Designing a minibinder for a Bacillaceae peptidyl-prolyl cis-trans isomerase

Target sequence: MIIQIKGNVTYPITLDPTVWIFDDRKIKWEDAFSVGYESEVEEDEVTEHNNRIRPPVHNSVTKQNKKDVLNHSYVMPIIEFLGHAEVSNDAKEAILESDTTSTTITLDQLEQSLLLFAVDGSVVKDQGPAHLYFDDGSNREHPIKGIKKIHIQ

Starting binder sequence: DERVREETREELIDWLVEVAYVYLDRLGADPEEWDEYMDRFLFYLGQRMGGPLSEDFAEEFIRKFDERIEENQ

Co-folded model of the target and the binder:
Amino acid sequence: MIIQIKGNVTYPITLDPTVWIFDDRKIKWEDAFSVGYESEVEEDEVTEHNNRIRPPVHNSVTKQNKKDVLNHSYVMPIIEFLGHAEVSNDAKEAILESDTTSTTITLDQLEQSLLLFAVDGSVVKDQGPAHLYFDDGSNREHPIKGIKKIHIQ
Amino acid sequence: DERVREETREELIDWLVEVAYVYLDRLGADPEEWDEYMDRFLFYLGQRMGGPLSEDFAEEFIRKFDERIEENQ
Repeated sequence: MIIQIKGNVTYPITLDPTVWIFDDRKIKWEDAFSVGYESEVEEDEVTEHNNRIRPPVHNSVTKQNKKDVLNHSYVMPIIEFLGHAEVSNDAKEAILESDTTSTTITLDQLEQSLLLFAVDGSVVKDQGPAHLYFDDGSNREHPIKGIKKIHIQ
Repeated sequence: DERVREETREELIDWLVEVAYVYLDRLGADPEEWDEYMDRFLFYLGQRMGGPLSEDFAEEFIRKFDERIEENQ
């Protein structure tokens, strides 16, 4: 299942939430709505280079240790992908389209959105490929589900 | 140290293979599409690691993934 970003952008892009399990920018569900966000990118951290994929480094590696990443639910911030698409400066809203519904939100809301893509180490099966949450938790009880296209306008 | 780098790389590949296998198994992907998913994973890993993966890295990943499939048959 894929999500398309298109419309008022320089580079339309296609997202594949399945590969996000290997993306170190993903945020554990339990950390997604914390006050003072735990940023995966520490701005004051001095880093020469980092392997953005981090296995267990201890000699006790086992199949159970290798599966620890799959014991959590995850969201992915959408902001980096909007940068890759180069959303136009005059854009003001996004239409979030599923097979049966569309929902219009502001561009500010989209920029602060998190996409739930993994539930307890499995892809989102109920109205996938992702559920969209605003990072302030305002729609936590009623996320926007089944999103397949994001049309910027 | 070359020896330490090789052990770290092997551990990374082992970890990536196990995570990819279990995640795709839970997805319930059609077995005929697993090669396509492997290509997507390897391409995405290259993007996250700063460039295309070496041929040796990709070959070792695929080889170990195939072995992992055989372990569960």

The 73-residue binder meets the isomerase mainly through its first two helices. The site centres on the target's helical stretch from Thr18 to Phe22, flanked by charged Asp16, Asp23, Asp24 and Arg25. It extends to target Ile53 to Pro56, Lys66 to Leu70, and the loop from Asp120 to Lys125.

All structures here are computed, as is every verdict on whether binding rises, falls or holds; nothing is measured. Each candidate carries substitutions in the binder and is compared with the parent, the best design up to that point.

What does Tyr44His do in the second helix?

Prediction: The candidate ranks higher and becomes the parent. Like tyrosine, histidine lies against target Val19 and Asp23 and hydrogen-bonds to Asp23. Elsewhere, binder Arg26 loses its backbone hydrogen bond to target Lys125, and binder Leu45 leaves target Phe22. A smaller polar ring may suit this acidic edge, but the contacts do not explain the gain.

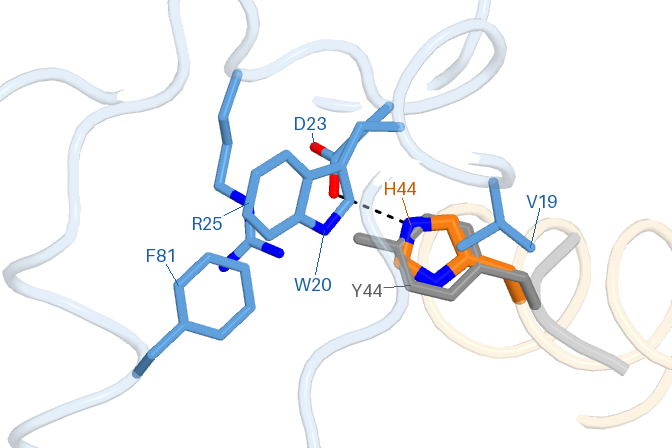
Tyr44His near target Val19, Asp23 and Arg25, with the old side chain gray, the new one orange and target residues blue. In every panel, a dashed line is a polar contact in that particular model; only those that persist from model to model count as bonds in the text.

How does Arg9Asp fare in the first helix?

Prediction: Its rank is about the same, so the parent stays. Neither side chain engages the target consistently, which may be why reversing the charge matters so little. The bond from binder Arg26 to target Lys125 returns without evident benefit.

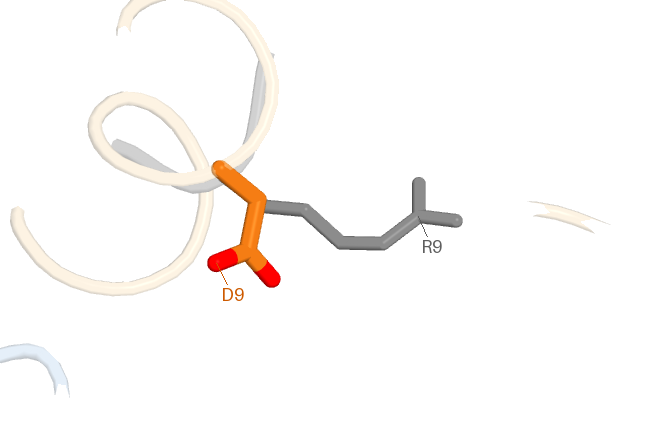
Arg9Asp, with no target residue near enough to draw.

What follows from Leu27Met, late in the first helix?

Prediction: Modelled binding is stronger, and Met27 is carried forward. Leucine touches target Val123, while methionine reaches both Val123 and Thr18, and binder Arg26 regains its bond to target Lys125. A flexible, unbranched chain may fit this spot better, although the Thr18 contact comes and goes in other models.

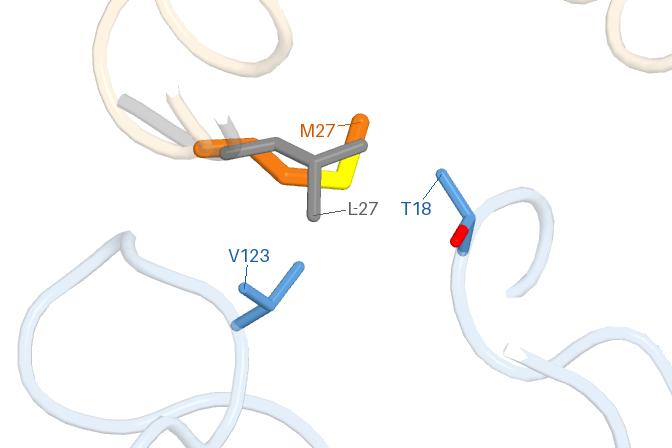
Leu27Met beside target Thr18 and Val123.

What happens with Asp1Gly + Thr8Arg + Leu16Ala?

Prediction: This candidate ranks higher, and all three substitutions pass into the parent. Binder positions 1 and 8 have no lasting hold on the target before or after. At position 16, alanine touches target Phe22 just as leucine does. The smaller side chain might leave that ring more room, but no substitution can be credited individually.

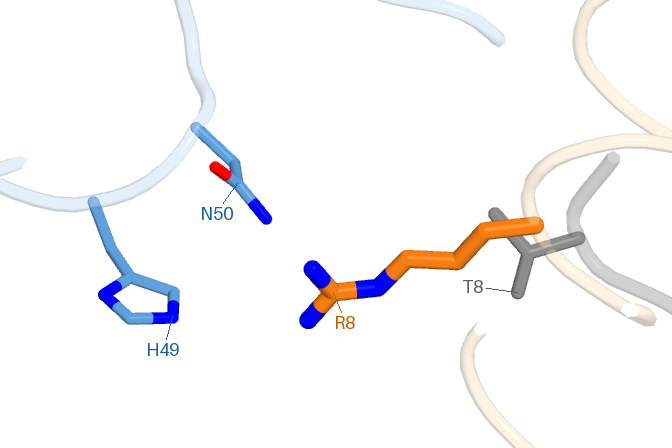
Thr8Arg with target His49 and Asn50.

How does the first helix respond to Trp15Tyr?

Prediction: Computed binding is weaker, and Trp15 stays. Tryptophan spans target Phe22, Ile53 and Lys66 and hydrogen-bonds to the Lys66 backbone. Tyrosine still touches Lys66 but loses the rest, while binder Val19 parts from target Val69 and Leu70. The broad indole ring, with its NH donor, seems to bridge a space that tyrosine cannot.

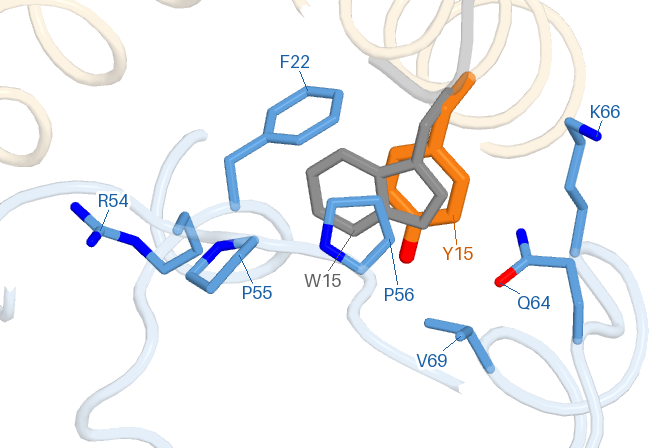
Trp15Tyr among target Phe22, Pro55, Pro56, Lys66 and Val69.

What is the effect of Leu12Met + Ala20Leu + Arg48Met?

Prediction: The candidate ranks far lower and is set aside. Met12 makes firmer contact with target Pro55, but Leu20 only grazes target Phe22, against which alanine rests. Met48 still touches target Asp23, yet gives up arginine's salt bridges to Asp23 and Asp24. Binder His44 also loses its packing against target Asp23. Lost charge pairing and crowding near Phe22 are both plausible causes.

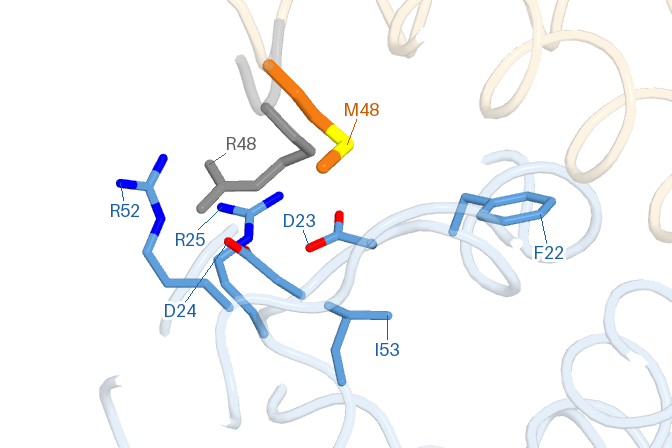
Arg48Met near target Asp23, Asp24 and Arg25.

Where does Glu11Leu + Asp14Ile + Arg40Gly leave the design?

Prediction: It ranks far below the parent, with no reliable binding arrangement, and is dropped. In the parent, Glu11 touches target Ser60, Asp14 brushes target Lys66, and Arg40 forms a salt bridge with target Asp16. The substitutions remove all these charges, and glycine may also loosen the second helix. Their effects cannot be separated.

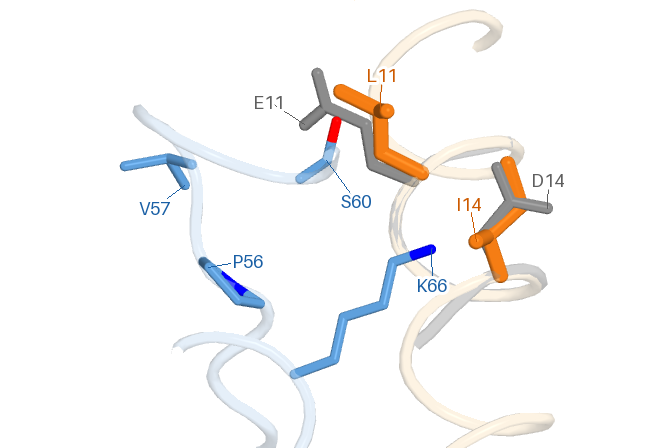
Glu11Leu and Asp14Ile laid onto the parent's pose, near target Pro56, Ser60 and Lys66.

What comes of Leu12Val + Glu18Met + Arg26Val?

Prediction: Expected binding is much weaker, and the model cannot place the binder with confidence. The parent keeps Leu12, which skims target Ile53 and Pro55, and Glu18, which lies against target Lys66. It also keeps Arg26, which hydrogen-bonds to the backbone of target Leu70, Asp120 and Gly121. Valine's side chain cannot make such bonds, so that substitution is a likely, though unproven, contributor.

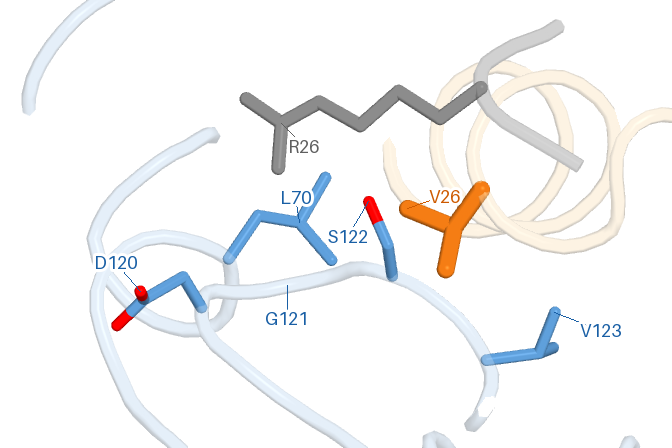
Arg26Val laid onto the parent's pose, facing target Leu70, Asp120 and Gly121.

What does Met27Phe do to the design?

Prediction: The rank falls sharply and no trustworthy complex emerges, so Met27 remains. Methionine rests against target Val123, as leucine does in the starting design. Both are aliphatic, which suggests that a rigid aromatic ring is too bulky for this spot, though there are no dependable new contacts to check.

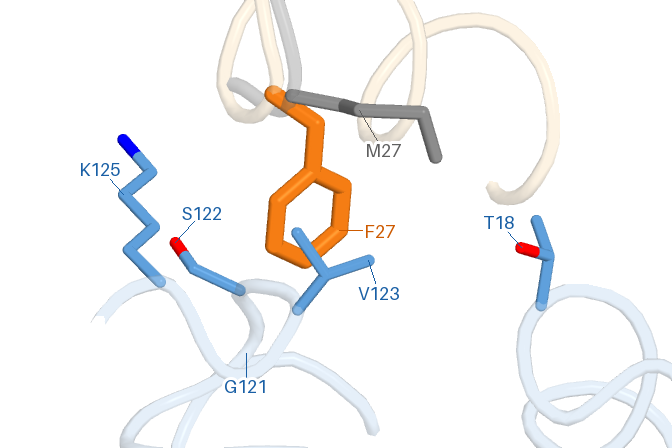
Met27Phe laid onto the parent's pose, near target Thr18, Val123 and Lys125.

How does Arg40Tyr fare in the second helix?

Prediction: Modelled binding is far weaker, and Arg40 is kept. Tyrosine trades the salt bridge with target Asp16 for contact with target Val19. Binder Met27 picks up target Thr18, but binder His44 loses both its hydrogen bond and its packing with target Asp23, and binder Glu18 leaves target Lys66. The positive charge appears to matter more here than added nonpolar surface.

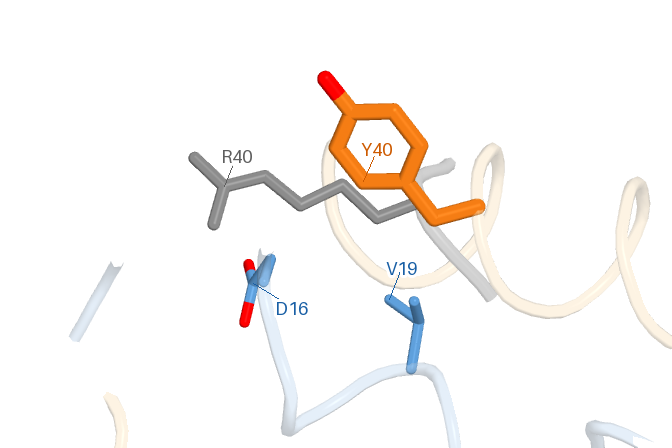
Arg40Tyr beside target Asp16 and Val19.

What happens next door, with Phe41Leu?

Prediction: The candidate ranks lower, so Phe41 stays. Phenylalanine covers target Thr18, Val19 and Phe22, whereas leucine keeps Val19 and Phe22 but misses Thr18. Binder Met27 now reaches that threonine, apparently without making up the loss. The larger, flat ring probably covers this face of the target helix more fully.

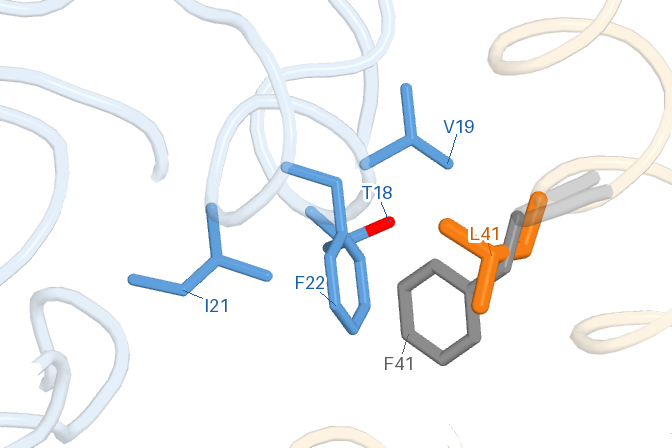
Phe41Leu against target Thr18, Val19 and Phe22.

What is the result of Arg8Leu + Tyr23Ile + Phe41His?

Prediction: It ranks much lower, lacks a credible bound position and is discarded. Binder Arg8 has no regular partner, but Tyr23 nestles among target Thr18, Ile21, Leu70 and Gly121 to Val123. Isoleucine is probably too short to fill that space, and histidine puts a polar ring where Phe41 covers a largely nonpolar surface. Either could account for the drop.

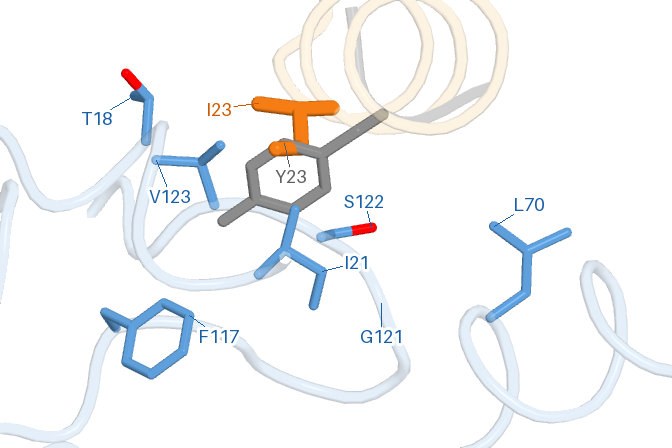
Tyr23Ile among target Thr18, Ile21, Leu70, Gly121 and Val123.

How does the second helix respond to Leu45Tyr?

Prediction: Computed binding weakens greatly, and Leu45 is retained. Leucine leans on target Ile53; tyrosine meets target Phe22 instead, while binder Met27 gains target Thr18. The larger ring and its hydroxyl may fit poorly between these nonpolar residues, but the exchange of contacts hardly explains so large a loss.

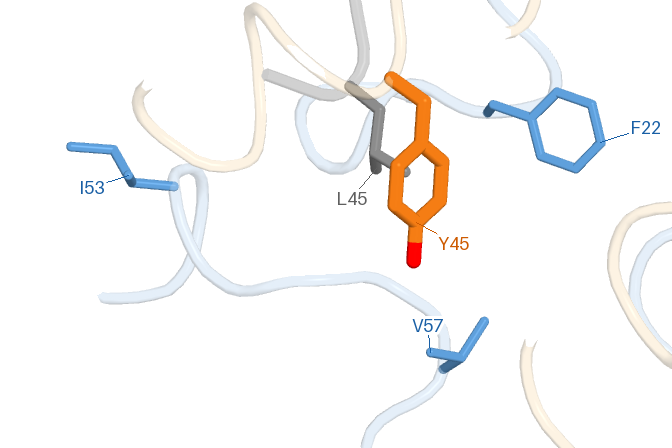
Leu45Tyr near target Phe22, Ile53 and Val57.

What does Glu11Asp change?

Prediction: The ranking is essentially level, and the parent stands. Aspartate keeps the negative charge but, being shorter, no longer holds contact with target Ser60. Binder Arg48 gains a contact with target Ile53. The touch on Ser60 therefore looks dispensable, at least while position 11 stays acidic.

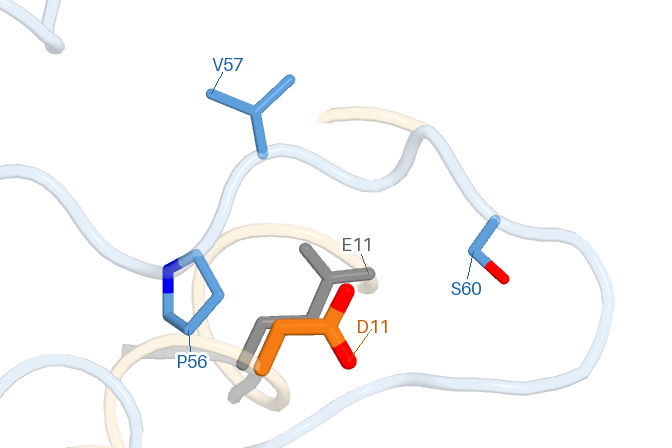
Glu11Asp near target Pro56, Val57 and Ser60.

What follows from Arg8His + Glu11Gln + Arg40Val?

Prediction: The candidate ranks far lower, with its placement on the target uncertain, and is not kept. Binder Arg8 has no stable target contact to lose, and Glu11 touches only target Ser60. Valine, however, cannot reproduce Arg40's salt bridge to target Asp16. This agrees with the other replacements of Arg40, although the accompanying substitutions may share the cost.

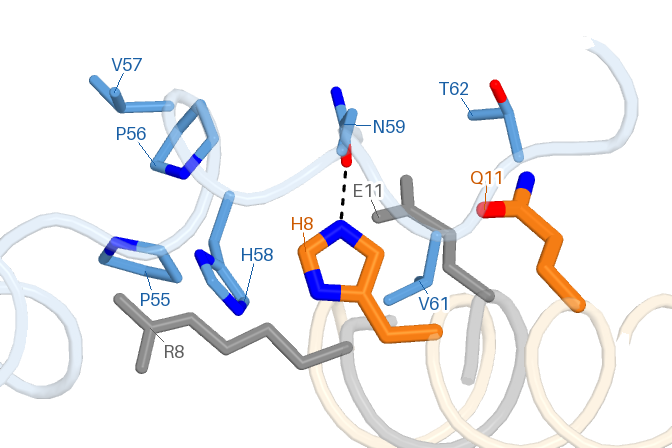
Glu11Gln and Arg8His beside the target loop that includes Pro55, Pro56 and His58.

How does Glu11Asp + Leu12Phe + Arg26Met fare?

Prediction: Expected binding is much weaker, no convincing complex forms, and the parent stays. Glu11Asp alone makes little difference, which points toward the other substitutions. Phenylalanine adds bulk where Leu12 lightly meets target Ile53 and Pro55. Methionine is long, but lacks the donors with which Arg26 grips the target backbone at Leu70, Asp120 and Gly121.

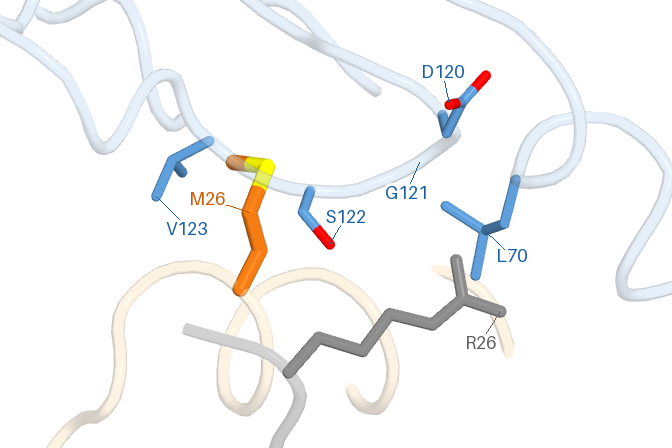
Arg26Met laid onto the parent's pose, near target Leu70, Asp120 and Gly121.

What is the effect of Glu11Arg + Asp14Asn + Ala16Leu?

Prediction: It ranks far below the parent and is set aside. Arg11 loses the contact with target Ser60, and Asn14 the faint one with target Lys66. Leu16 still touches target Phe22, but binder Trp15 no longer does. Crowding is possible, though both residues reach Phe22 in the starting design. Removing acidic groups near the positive Lys66 may also contribute.

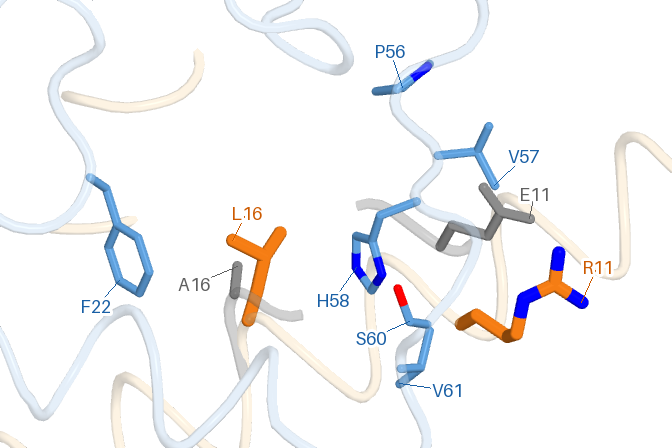
Glu11Arg and Ala16Leu with target Phe22, Pro56 and Ser60.

The best design overall carries Asp1Gly + Thr8Arg + Leu16Ala + Leu27Met + Tyr44His. It ranks far higher than the start, and its interface is modelled with confidence.

Final binder sequence: GERVREERREELIDWAVEVAYVYLDRMGADPEEWDEYMDRFLFHLGQRMGGPLSEDFAEEFIRKFDERIEENQ

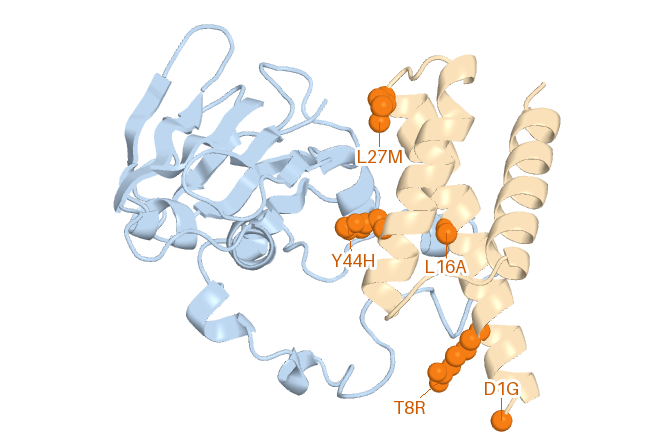
The final complex, with the target pale blue, the binder pale orange and side chains that differ from the start as orange spheres.

For this target, the predictions favor a close nonpolar fit around its Thr18 to Phe22. Binder position 15 suits tryptophan and position 41 phenylalanine, while Val19 and Val22 cover target Leu70. Binder position 27 favors flexible methionine and position 45 leucine. Tyr23 and small residues at binder positions 16 and 20 also look worth keeping, though that evidence comes from combined substitutions.

Around this core, the predictions favor polar partners: binder Arg40 for target Asp16, and binder His44 for target Asp23. With less direct support, they favor binder Arg48 for target Asp23 and Asp24, and binder Arg26 for the target backbone at Leu70, Asp120 and Gly121. Binder position 9 tolerates a charge reversal, and position 11 accepts either acidic residue. The changes to avoid, by these predictions, are aromatic rings at binder positions 27 and 45, smaller side chains at 15 and 41, and uncharged replacements for the interface arginines.